A nanobody against the CRISPR polymerase domain protein of Thermogemmatispora, one step at a time

The target is the minimal CRISPR polymerase domain-containing protein from Thermogemmatispora, and the binder is a nanobody, a single antibody domain that reaches its target mainly through three loops, CDR1 to CDR3. No binding was measured for anything described here: structures and outcomes alike are computed predictions. Residues are numbered sequentially along each chain, not by an antibody scheme.

Target sequence: MGVIEHRSGYQVERVYGIDGDKIGARLEALFIQNDLAEIRRFSQRVTEAMEEIKRLIKCNDGDIVFCSGDSILFLGNFEDEWCRWILQRFAELTGCTASMGVGESPQEAYLGLKLAKAVGGGALIYYRQWETCP

Starting nanobody: QVQLVESGGGLVQAGGSLRLSCAASGSTFIPTVMGWYRQAPGKQRDFLAVINYRGGAAYADSVKGRFTISRDNAKNTAYLQMNSLKVEDTAVYYCAALFRGLPDQLYWGQGTQVTVSS

The predicted pose of the binder on its target:
């Protein structure tokens, strides 16, 4: 067992940022269409998606740091396939894609998320700063 | 073409057990993550459990301790052992999977009915 019993010391805990793609734009379009019923249905679908995603994160021992609207920041060690499962469920429930940024710090996760958005959304980006001393 | 086929559903008395199976058929691609959801009438599809290729599993709190997910990679099949069943477990149970080498999307089975009688 030895060194493996110090998993937290050997497993690099990662920081994950999730954000829905164009959720605000979708909602804005519904306001312009003056469609209260669809505004309510879309808002409910986003809420339900976020609740399932929080459960999926917690079930794999993830630590949710922040959850607001369509955004989540969490800590843990998630395999690529778990992250993709999460993103696919968001898309199925809302009809909008989501993006995820991953790093070893909140800054790296945020930058990965920004890059995922810049390449068109619906992406999972692992980001690592290569330069640490200016 | 990939298909997921659930089996093992049926009628069972409260306190009883059932074992569901989900076989990936018609495919040379290997399911990487497999999972189970359920949907009661008028409700959203609820997450129950997922299992990765190496057997690592995660469970929803509502079924932890009563349900066990497992897989047989030689048969590309996932199982859900359901013990101590309650009337509120009555639902259609759905299998889902991700596949290596196929488009990055979830593939769903057609579902199998589980009815728990009091």
């Amino acid at each position: 067992m030895g060194v493996i019993e110090h998993r937290s010391g050997y497993q690099v805990e990662r920081v994950y940022g999730i954000d829905g793609d164009k959720i605000g734009a979708r909602l804005e379009a519904l306001f312009i269409q003056n469609d209260l019923a669809e505004i309510r249905r879309f808002s409910q679908r986003v809420t339900e998606a976020m609740e399932e995603i929080k459960r999926l994160i917690k079930c794999n021992d993830g630590d949710i740091v922040f959850c607001s609207g369509d955004s989540i920041l969490f800590l843990g060690n998630f395999e690529d396939e778990w992250c993709r499962w999460i993103l696919q469920r968001f898309a199925e429930l809302t009809g909008c894609t989501a993006s995820m940024g991953v790093g070893e710090s909140p800054q790296e996760a945020y930058l990965g998320l920004k890059l995922a958005k810049a390449v068109g959304g619906g992406a999972l980006i692992y980001y690592r700063q290569w330069e640490t001393c200016p | 073409q990939v298909q997921l086929v659930e089996s093992g559903g049926g009628l069972v008395q409260a306190g009883g057990s059932l074992r569901l199976s989900c076989a990936a058929s018609g495919s040379t691609f290997i399911p990487t993550v497999m999972g189970w959801y359920r949907q009661a009438p008028g409700k959203q599809r609820d997450f129950l459990a997922v299992i990765n290729y190496r057997g690592g599993a995660a469970y929803a709190d509502s079924v932890k301790g009563r349900f066990t997910i497992s897989r047989d990679n030689a048969k590309n099949t996932a199982y859900l052992q359901m013990n101590s069943l309650k009337v509120e477990d009555t639902a259609v149970y759905y299998c889902a999977a991700l596949f290596r080498g196929l488009p990055d999307q979830l593939y769903w089975g057609q579902g199998t009915q589980v009815t728990v009688s009091s």

The site poses a mixed chemical problem. It is mostly helical, with two large aromatic residues, W82 and W85, beside the smaller greasy patch of L56 and C59. Around them lie acids (E48, E52, E79, E81, E92), bases (R84, R89) and the polar N60 and Q88. A binder must cover the greasy surface while answering the charges around it. In the starting model, V33, V50, A96, L98 and L106 of the binder packed against W85, D104 formed a salt bridge with R84, and N52 hydrogen-bonded to E79. From here on, each step is compared with the working design, meaning the best design so far.

After Q105K/L106M, the binder was predicted to bind more tightly, and both changes were carried forward. The two positions are neighbors in CDR3. L106 had packed on the target's W85, Q88, R89 and E92, and M106 packed on the same four. K105, like Q105 before it, only came near Q88. The contacts therefore don't explain the predicted gain.

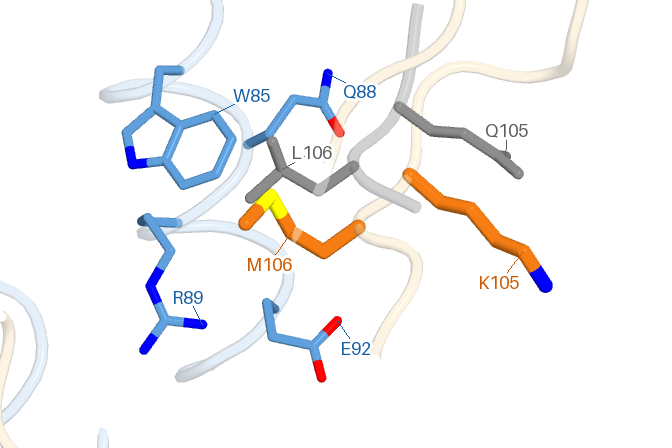
Close-up of Q105K/L106M with the target's W85, Q88, R89 and E92; new side chains are orange, old ones gray and target residues blue. In every panel, a dashed line is a polar contact in that particular model; the text follows the consensus of the predictions, so the two can differ.

G35Y/Y53L likely disfavored complex formation, and by a large margin, so the working design stayed as it was. G35, in CDR1, sat close to the target's W85, and Y53, in CDR2, close to E81. The variant's model was too uncertain to show any new contacts. One possible reason is size: tyrosine is far bulkier than glycine, and there may be little room for it beside W85.

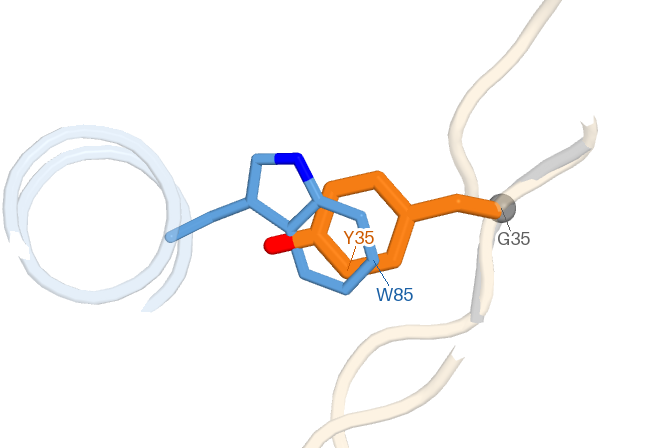
G35Y laid onto the earlier design's pose, with the target's W85.

Introducing N52S/Y53H/A58S/L98M was predicted to raise binding to the target, and all four changes joined the working design. In CDR2, S52 gave up N52's hydrogen bond to E79 and packed on W82, H53 made a hydrogen bond to E81 through its backbone, and S58 kept A58's packing on C59 but not on W82. In CDR3, M98 held L98's contacts with R84 and W85 and added Q88. The framework residue Q44 lost its packing on E48. Methionine's long, flexible side chain may help it reach Q88, but the step doesn't show which change mattered.

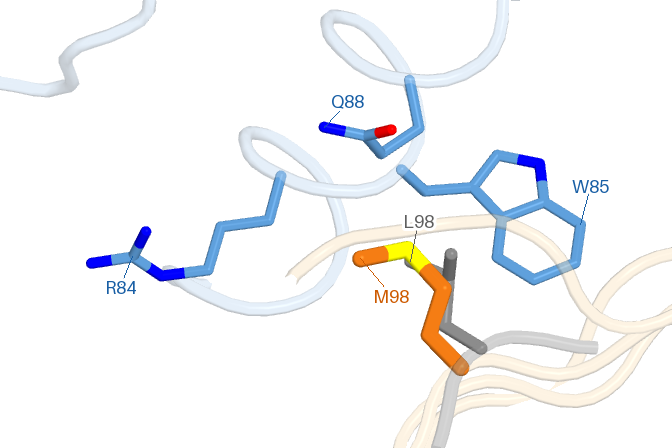
Close-up of L98M with the target's R84, W85 and Q88.

V33I/R54K may have rendered the binder more potent at binding the target than the working design, as predicted, and both changes were kept. In CDR1, V33 had packed on E81 and W85; I33 kept both and added W82. In CDR2, K54 stayed near E79, as R54 had, with the same positive charge. F47 gained packing on C59, while S52 lost its packing on W82. Isoleucine's extra greasy bulk plausibly suits the tryptophan surface.

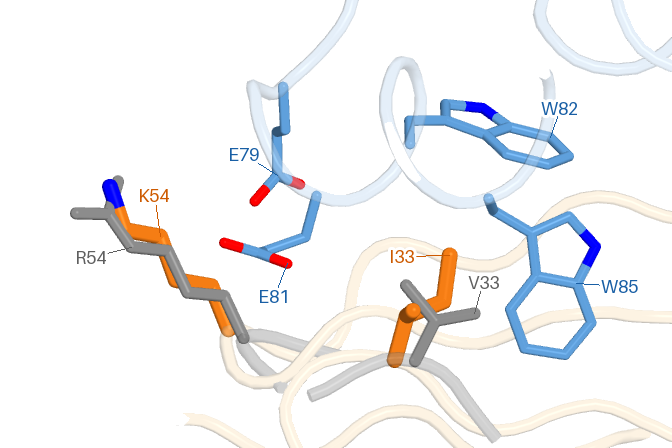
Close-up of V33I/R54K with the target's E79, E81, W82 and W85.

Predicted affinity annotation (V50W/D104N): a large decline from the working design, which was left unchanged. V50, in CDR2, packed on W82 and W85, and D104, in CDR3, held the salt bridge with R84. No dependable placement came out for either new side chain. Asparagine is neutral, so it can't replace that salt bridge, which may be part of the loss; the much larger W50 may be another part.

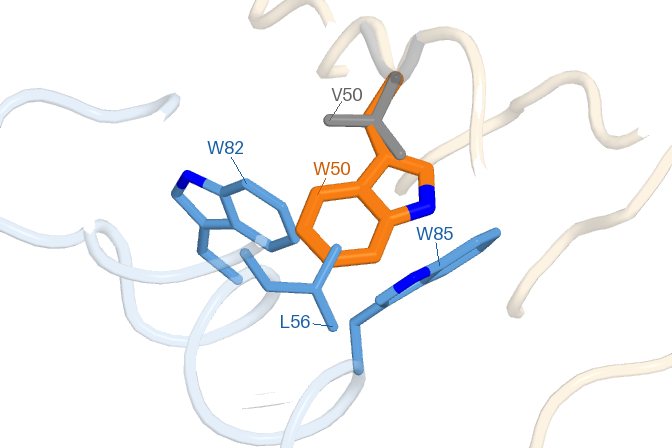
V50W laid onto the earlier design's pose, with the target's L56, W82 and W85.

After M34F/S52R, the binder was predicted to bind more loosely, and neither change was kept. M34, in CDR1, had only a slight contact with W85, and F34 had the same. S52, by now hydrogen-bonded to E79, became an arginine with a salt bridge to E79, a hydrogen bond to N60 and packing on W82. Elsewhere W108 lost its packing on E92. On paper R52 looks richer than S52, so the contacts don't account for the predicted decline.

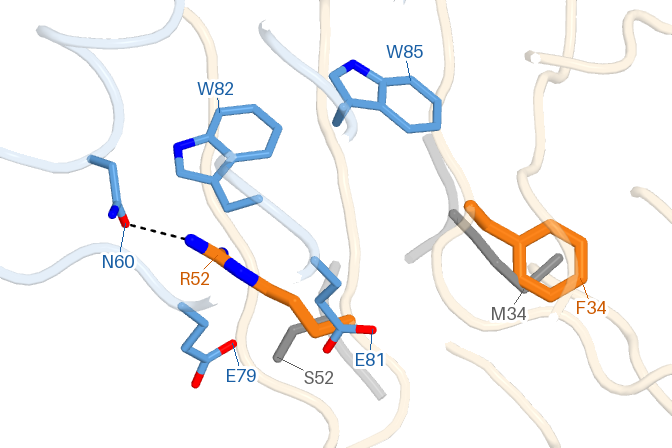
Close-up of M34F/S52R with the target's N60, E79, E81, W82 and W85.

G35Y/S58R likely disfavored complex formation strongly, and the working design stood. This was the second appearance of Y35. S58, in CDR2, had packed on C59, N60 and W82 and hydrogen-bonded to N60. The predicted pose was again too unsure to read contacts from. Both changes swap a small residue for a large one, so crowding is a reasonable suspicion, though the two can't be separated.

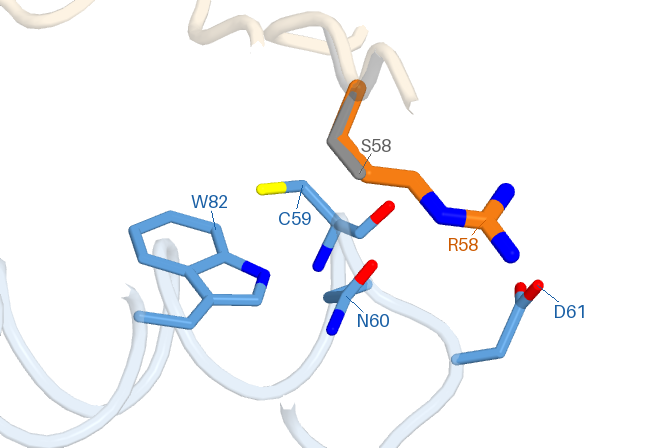
S58R laid onto the earlier design's pose, with the target's C59, N60, D61 and W82.

Introducing S58E/Y59V was predicted to lower binding to the target by a wide margin, and the changes were dropped. E58 kept only the packing on C59, losing N60 and W82. Next to it, Y59 had lightly touched C59, and V59 had no lasting contact. The hydrogen bond from S52 to E79 also disappeared. A charged glutamate may fit this spot less well than a small hydroxyl, although Y59V could have contributed.

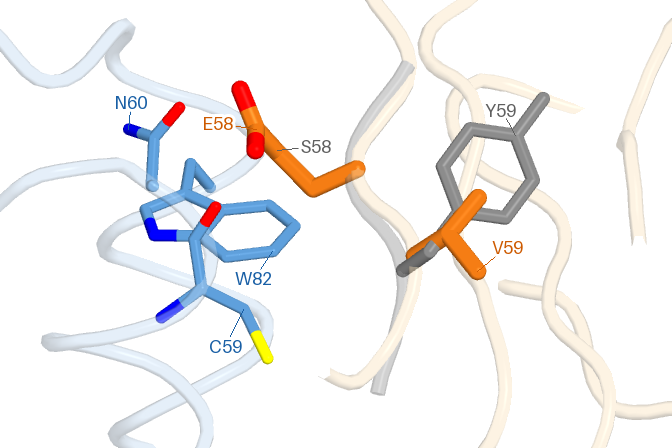
Close-up of S58E/Y59V with the target's C59, N60 and W82.

I33A/A96Q/M98D/M106S may have rendered the binder far less potent at binding the target than the working design, as predicted, and the working design was retained. All four positions packed on W85: I33 from CDR1, the others from CDR3. The model gave no reliable position for the new side chains. The likeliest reason is the loss of greasy surface, since three nonpolar side chains became polar or charged and the fourth shrank.

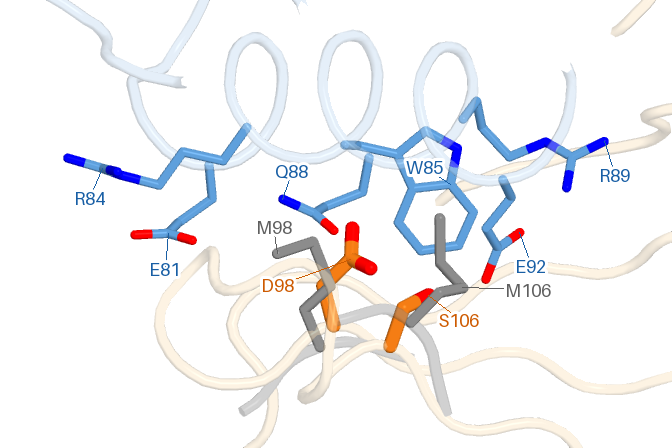
M98D/M106S laid onto the earlier design's pose, with the target's E81, R84, W85, Q88, R89 and E92.

Predicted affinity annotation (M34I/G35S/V50L/S58D): a large decline from the working design, which carried on unaltered. I34 lost M34's light contact with W85, while S35 packed on W85 more firmly than G35 had. L50 kept only faint contact with L56 and W82, where V50 had packed on both tryptophans. D58 still packed on C59 and N60 but lost W82 and the hydrogen bond to N60. Y37's hydrogen bond to W85 and S52's to E79 went too. The weaker cover over the tryptophans may explain part of the loss.

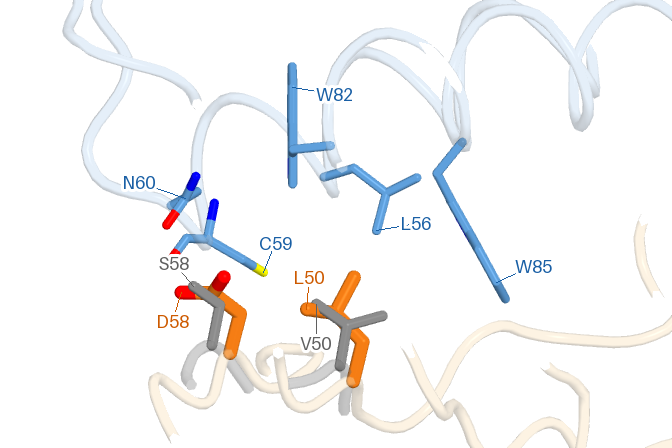
Close-up of V50L/S58D with the target's L56, C59, N60, W82 and W85.

After I33R/M34L/S52N/M106R, the binder was predicted to bind much more loosely, and none of the changes was adopted. I33 had packed on E81, W82 and W85, and M106 on W85, R89 and E92. The new contacts couldn't be assigned with any confidence. Replacing two greasy side chains with charged ones probably cost nonpolar cover over W85, but four changes came together.

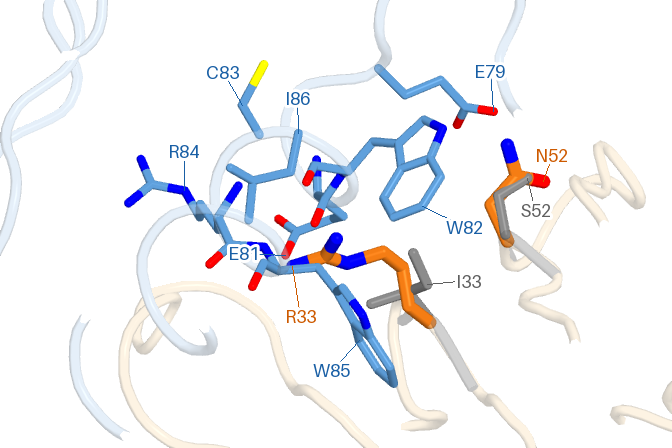
I33R/S52N laid onto the earlier design's pose, with the target's E79, E81, W82, C83, R84, W85 and I86.

I33T/G35E/V50F/D104S likely disfavored complex formation by a large margin, so the working design was unchanged. T33 kept only a light contact with E81. E35 packed on W85 and hydrogen-bonded to it, and F50 packed on both tryptophans just as V50 had. S104 lost the salt bridge with R84 and lay near Q88. Y37 lost its hydrogen bond to E52 and its packing on W85. Serine carries no charge to pair with R84, a plausible contributor alongside the smaller, more polar T33.

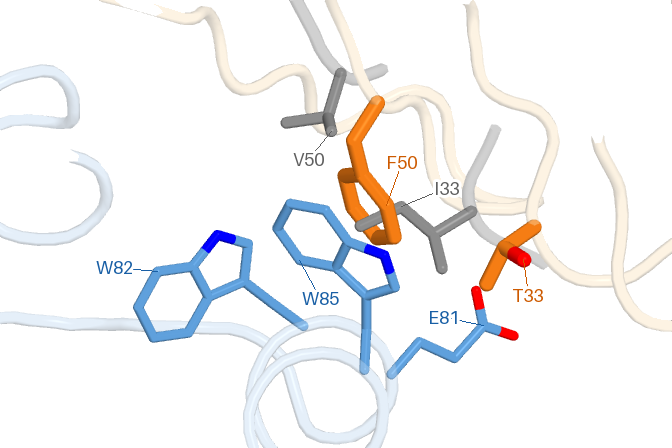
Close-up of I33T/V50F with the target's E81, W82 and W85.

Introducing S52R/K54H was predicted to lower binding to the target severely, and the changes were discarded. Both sit in CDR2 facing E79, which S52 hydrogen-bonded and K54 approached. R52 had already appeared beside F34, with a smaller predicted loss. This time the modelled interface was too doubtful to interpret, and the old contacts alone don't explain why the drop was so large.

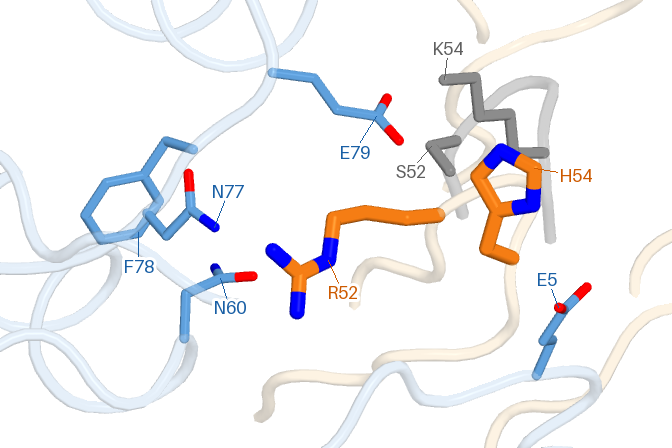
Close-up of S52R/K54H with the target's E5, N60, N77, F78 and E79.

P31V/I33V/S58Y/M106I may have rendered the binder less potent at binding the target than the working design, as predicted, and the working design held its place. Position 31 had no steady contact before or after. V33 lost I33's packing on W82. Y58 packed on N60, F78 and W82 but gave up C59 and the hydrogen bond to N60. I106 kept M106's contacts and added Q88, and R100 gained a salt bridge with E81. The shorter V33 may be one cause, as it covers less of the tryptophan surface.

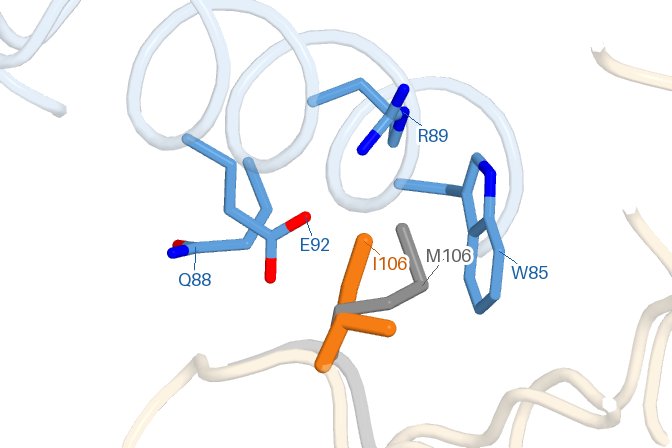
Close-up of M106I with the target's W85, Q88, R89 and E92.

Predicted affinity annotation (Y59F/D104E): no real departure from the working design, which was kept. F59 touched C59 as lightly as Y59 had. E104 preserved the salt bridge with R84 and added packing on Q88. Glutamate carries the same negative charge as aspartate, which probably explains why the exchange was tolerated.

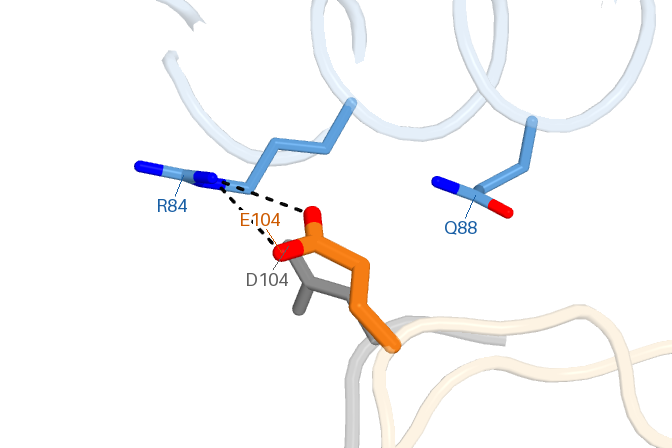
Close-up of D104E with the target's R84 and Q88.

After I33M/A96F, the binder was predicted to bind much more loosely, and both changes were set aside. The nanobody settled in a different pose. M33 packed on N60 instead of E81, W82 and W85, while F96 still packed on W85, as A96 had. Phenylalanine is much larger than alanine and may have forced the rearrangement, but M33 could equally be responsible.

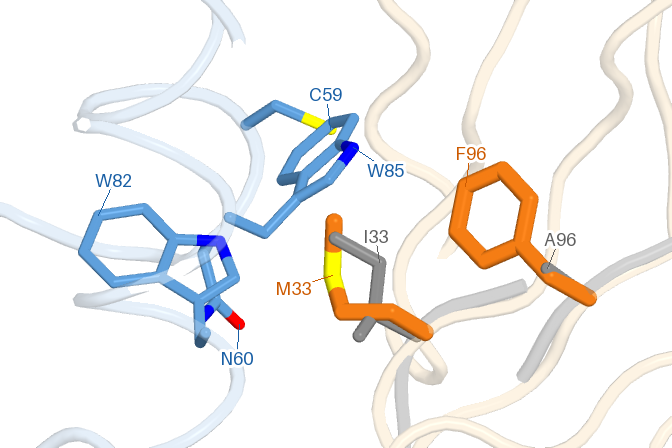
I33M/A96F in the new pose, with the old binder laid over it and the target's C59, N60, W82 and W85.

D104S/M106R likely disfavored complex formation, and the working design remained in place. S104 still packed on R84 and hydrogen-bonded to it, but without a salt bridge. R106 formed a salt bridge with E92 and a hydrogen bond to Q88, and kept packing on W85. The pose shifted, bringing new contacts from T32 to E79, F47 to R89 and S52 to N60, while Y37 lost its hydrogen bonds to E52, W85 and R89. The new polar contacts perhaps didn't repay the loss of Y37's network and D104's charge.

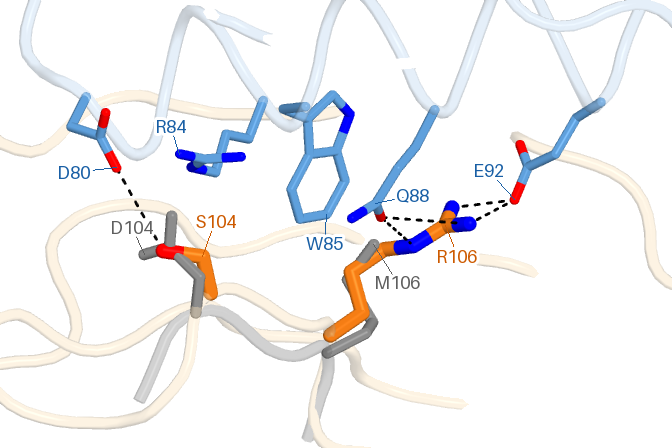
D104S/M106R in the new pose, with the old binder laid over it and the target's D80, R84, W85, Q88 and E92.

Introducing T32A/G35D/Y59F/M106L was predicted to lower binding to the target sharply, and the working design was left intact. T32 had packed on E81. L106 restored the starting residue, and F59 had earlier been harmless beside E104. The model offered no clear view of the new contacts. G35D, which puts a charged side chain beside W85, is a reasonable suspect, but nothing here isolates it.

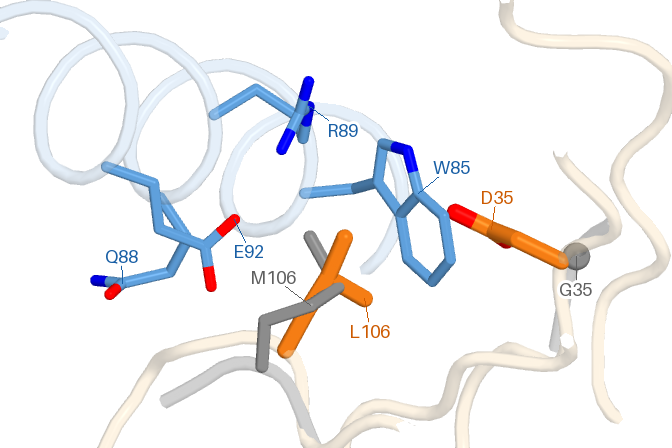
G35D/M106L laid onto the earlier design's pose, with the target's W85, Q88, R89 and E92.

The best design overall was therefore the one reached with V33I/R54K. It also carries Q105K, L106M, N52S, Y53H, A58S and L98M, and it is predicted to bind far better than the starting nanobody.

Final design: QVQLVESGGGLVQAGGSLRLSCAASGSTFIPTIMGWYRQAPGKQRDFLAVISHKGGASYADSVKGRFTISRDNAKNTAYLQMNSLKVEDTAVYYCAAMFRGLPDKMYWGQGTQVTVSS

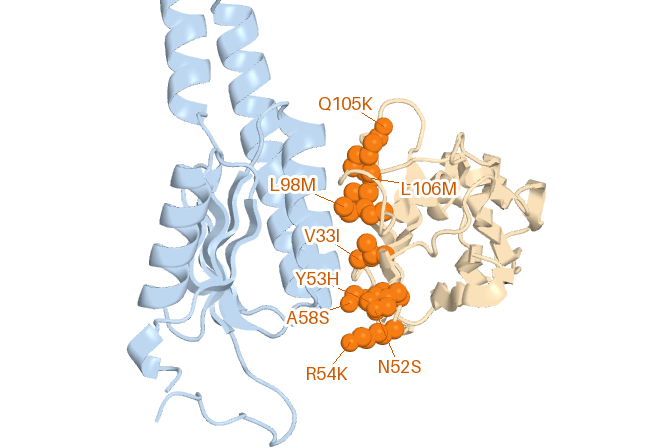
The whole final complex, with the target pale blue, the binder pale orange and the side chains that differ from the start shown as orange spheres.

What the predictions favor at this target is, first, a greasy cover over W82 and W85. I33, V50, A96, M98 and M106 provide it in the final model. Position 33 favored isoleucine: alanine, threonine, arginine and methionine all appeared in steps with large predicted losses, and valine in one with a plain loss. At 50, tryptophan, leucine and phenylalanine all came with large losses, so the medium-sized valine is the safer choice. Methionine is favored at 106, though the evidence against isoleucine and leucine comes only from combined changes.

Second, R84 wants a negative charge opposite it. Aspartate and glutamate at 104 both kept the salt bridge without a predicted loss, while every step with asparagine or serine there fared worse. Third, small residues suit the tight or polar spots. S58 meets C59, N60 and W82, and its larger or charged replacements all came with losses. S52 hydrogen-bonds to E79, and arginine there didn't help even when it formed a salt bridge. Glycine at 35 is best left alone, since tyrosine, serine, glutamate and aspartate all appeared in steps with large losses.

Around this core, the framework residues Y37, Q44, F47 and W108 hold E52, E48, the L56 and C59 patch, and E92, and are worth preserving. The main things to avoid are bulk beside W85 at position 35, polar or charged replacements in the greasy cover, and a neutral residue facing R84. Most of these changes were tried in company, so each lesson is a leaning of the predictions, not an isolated effect.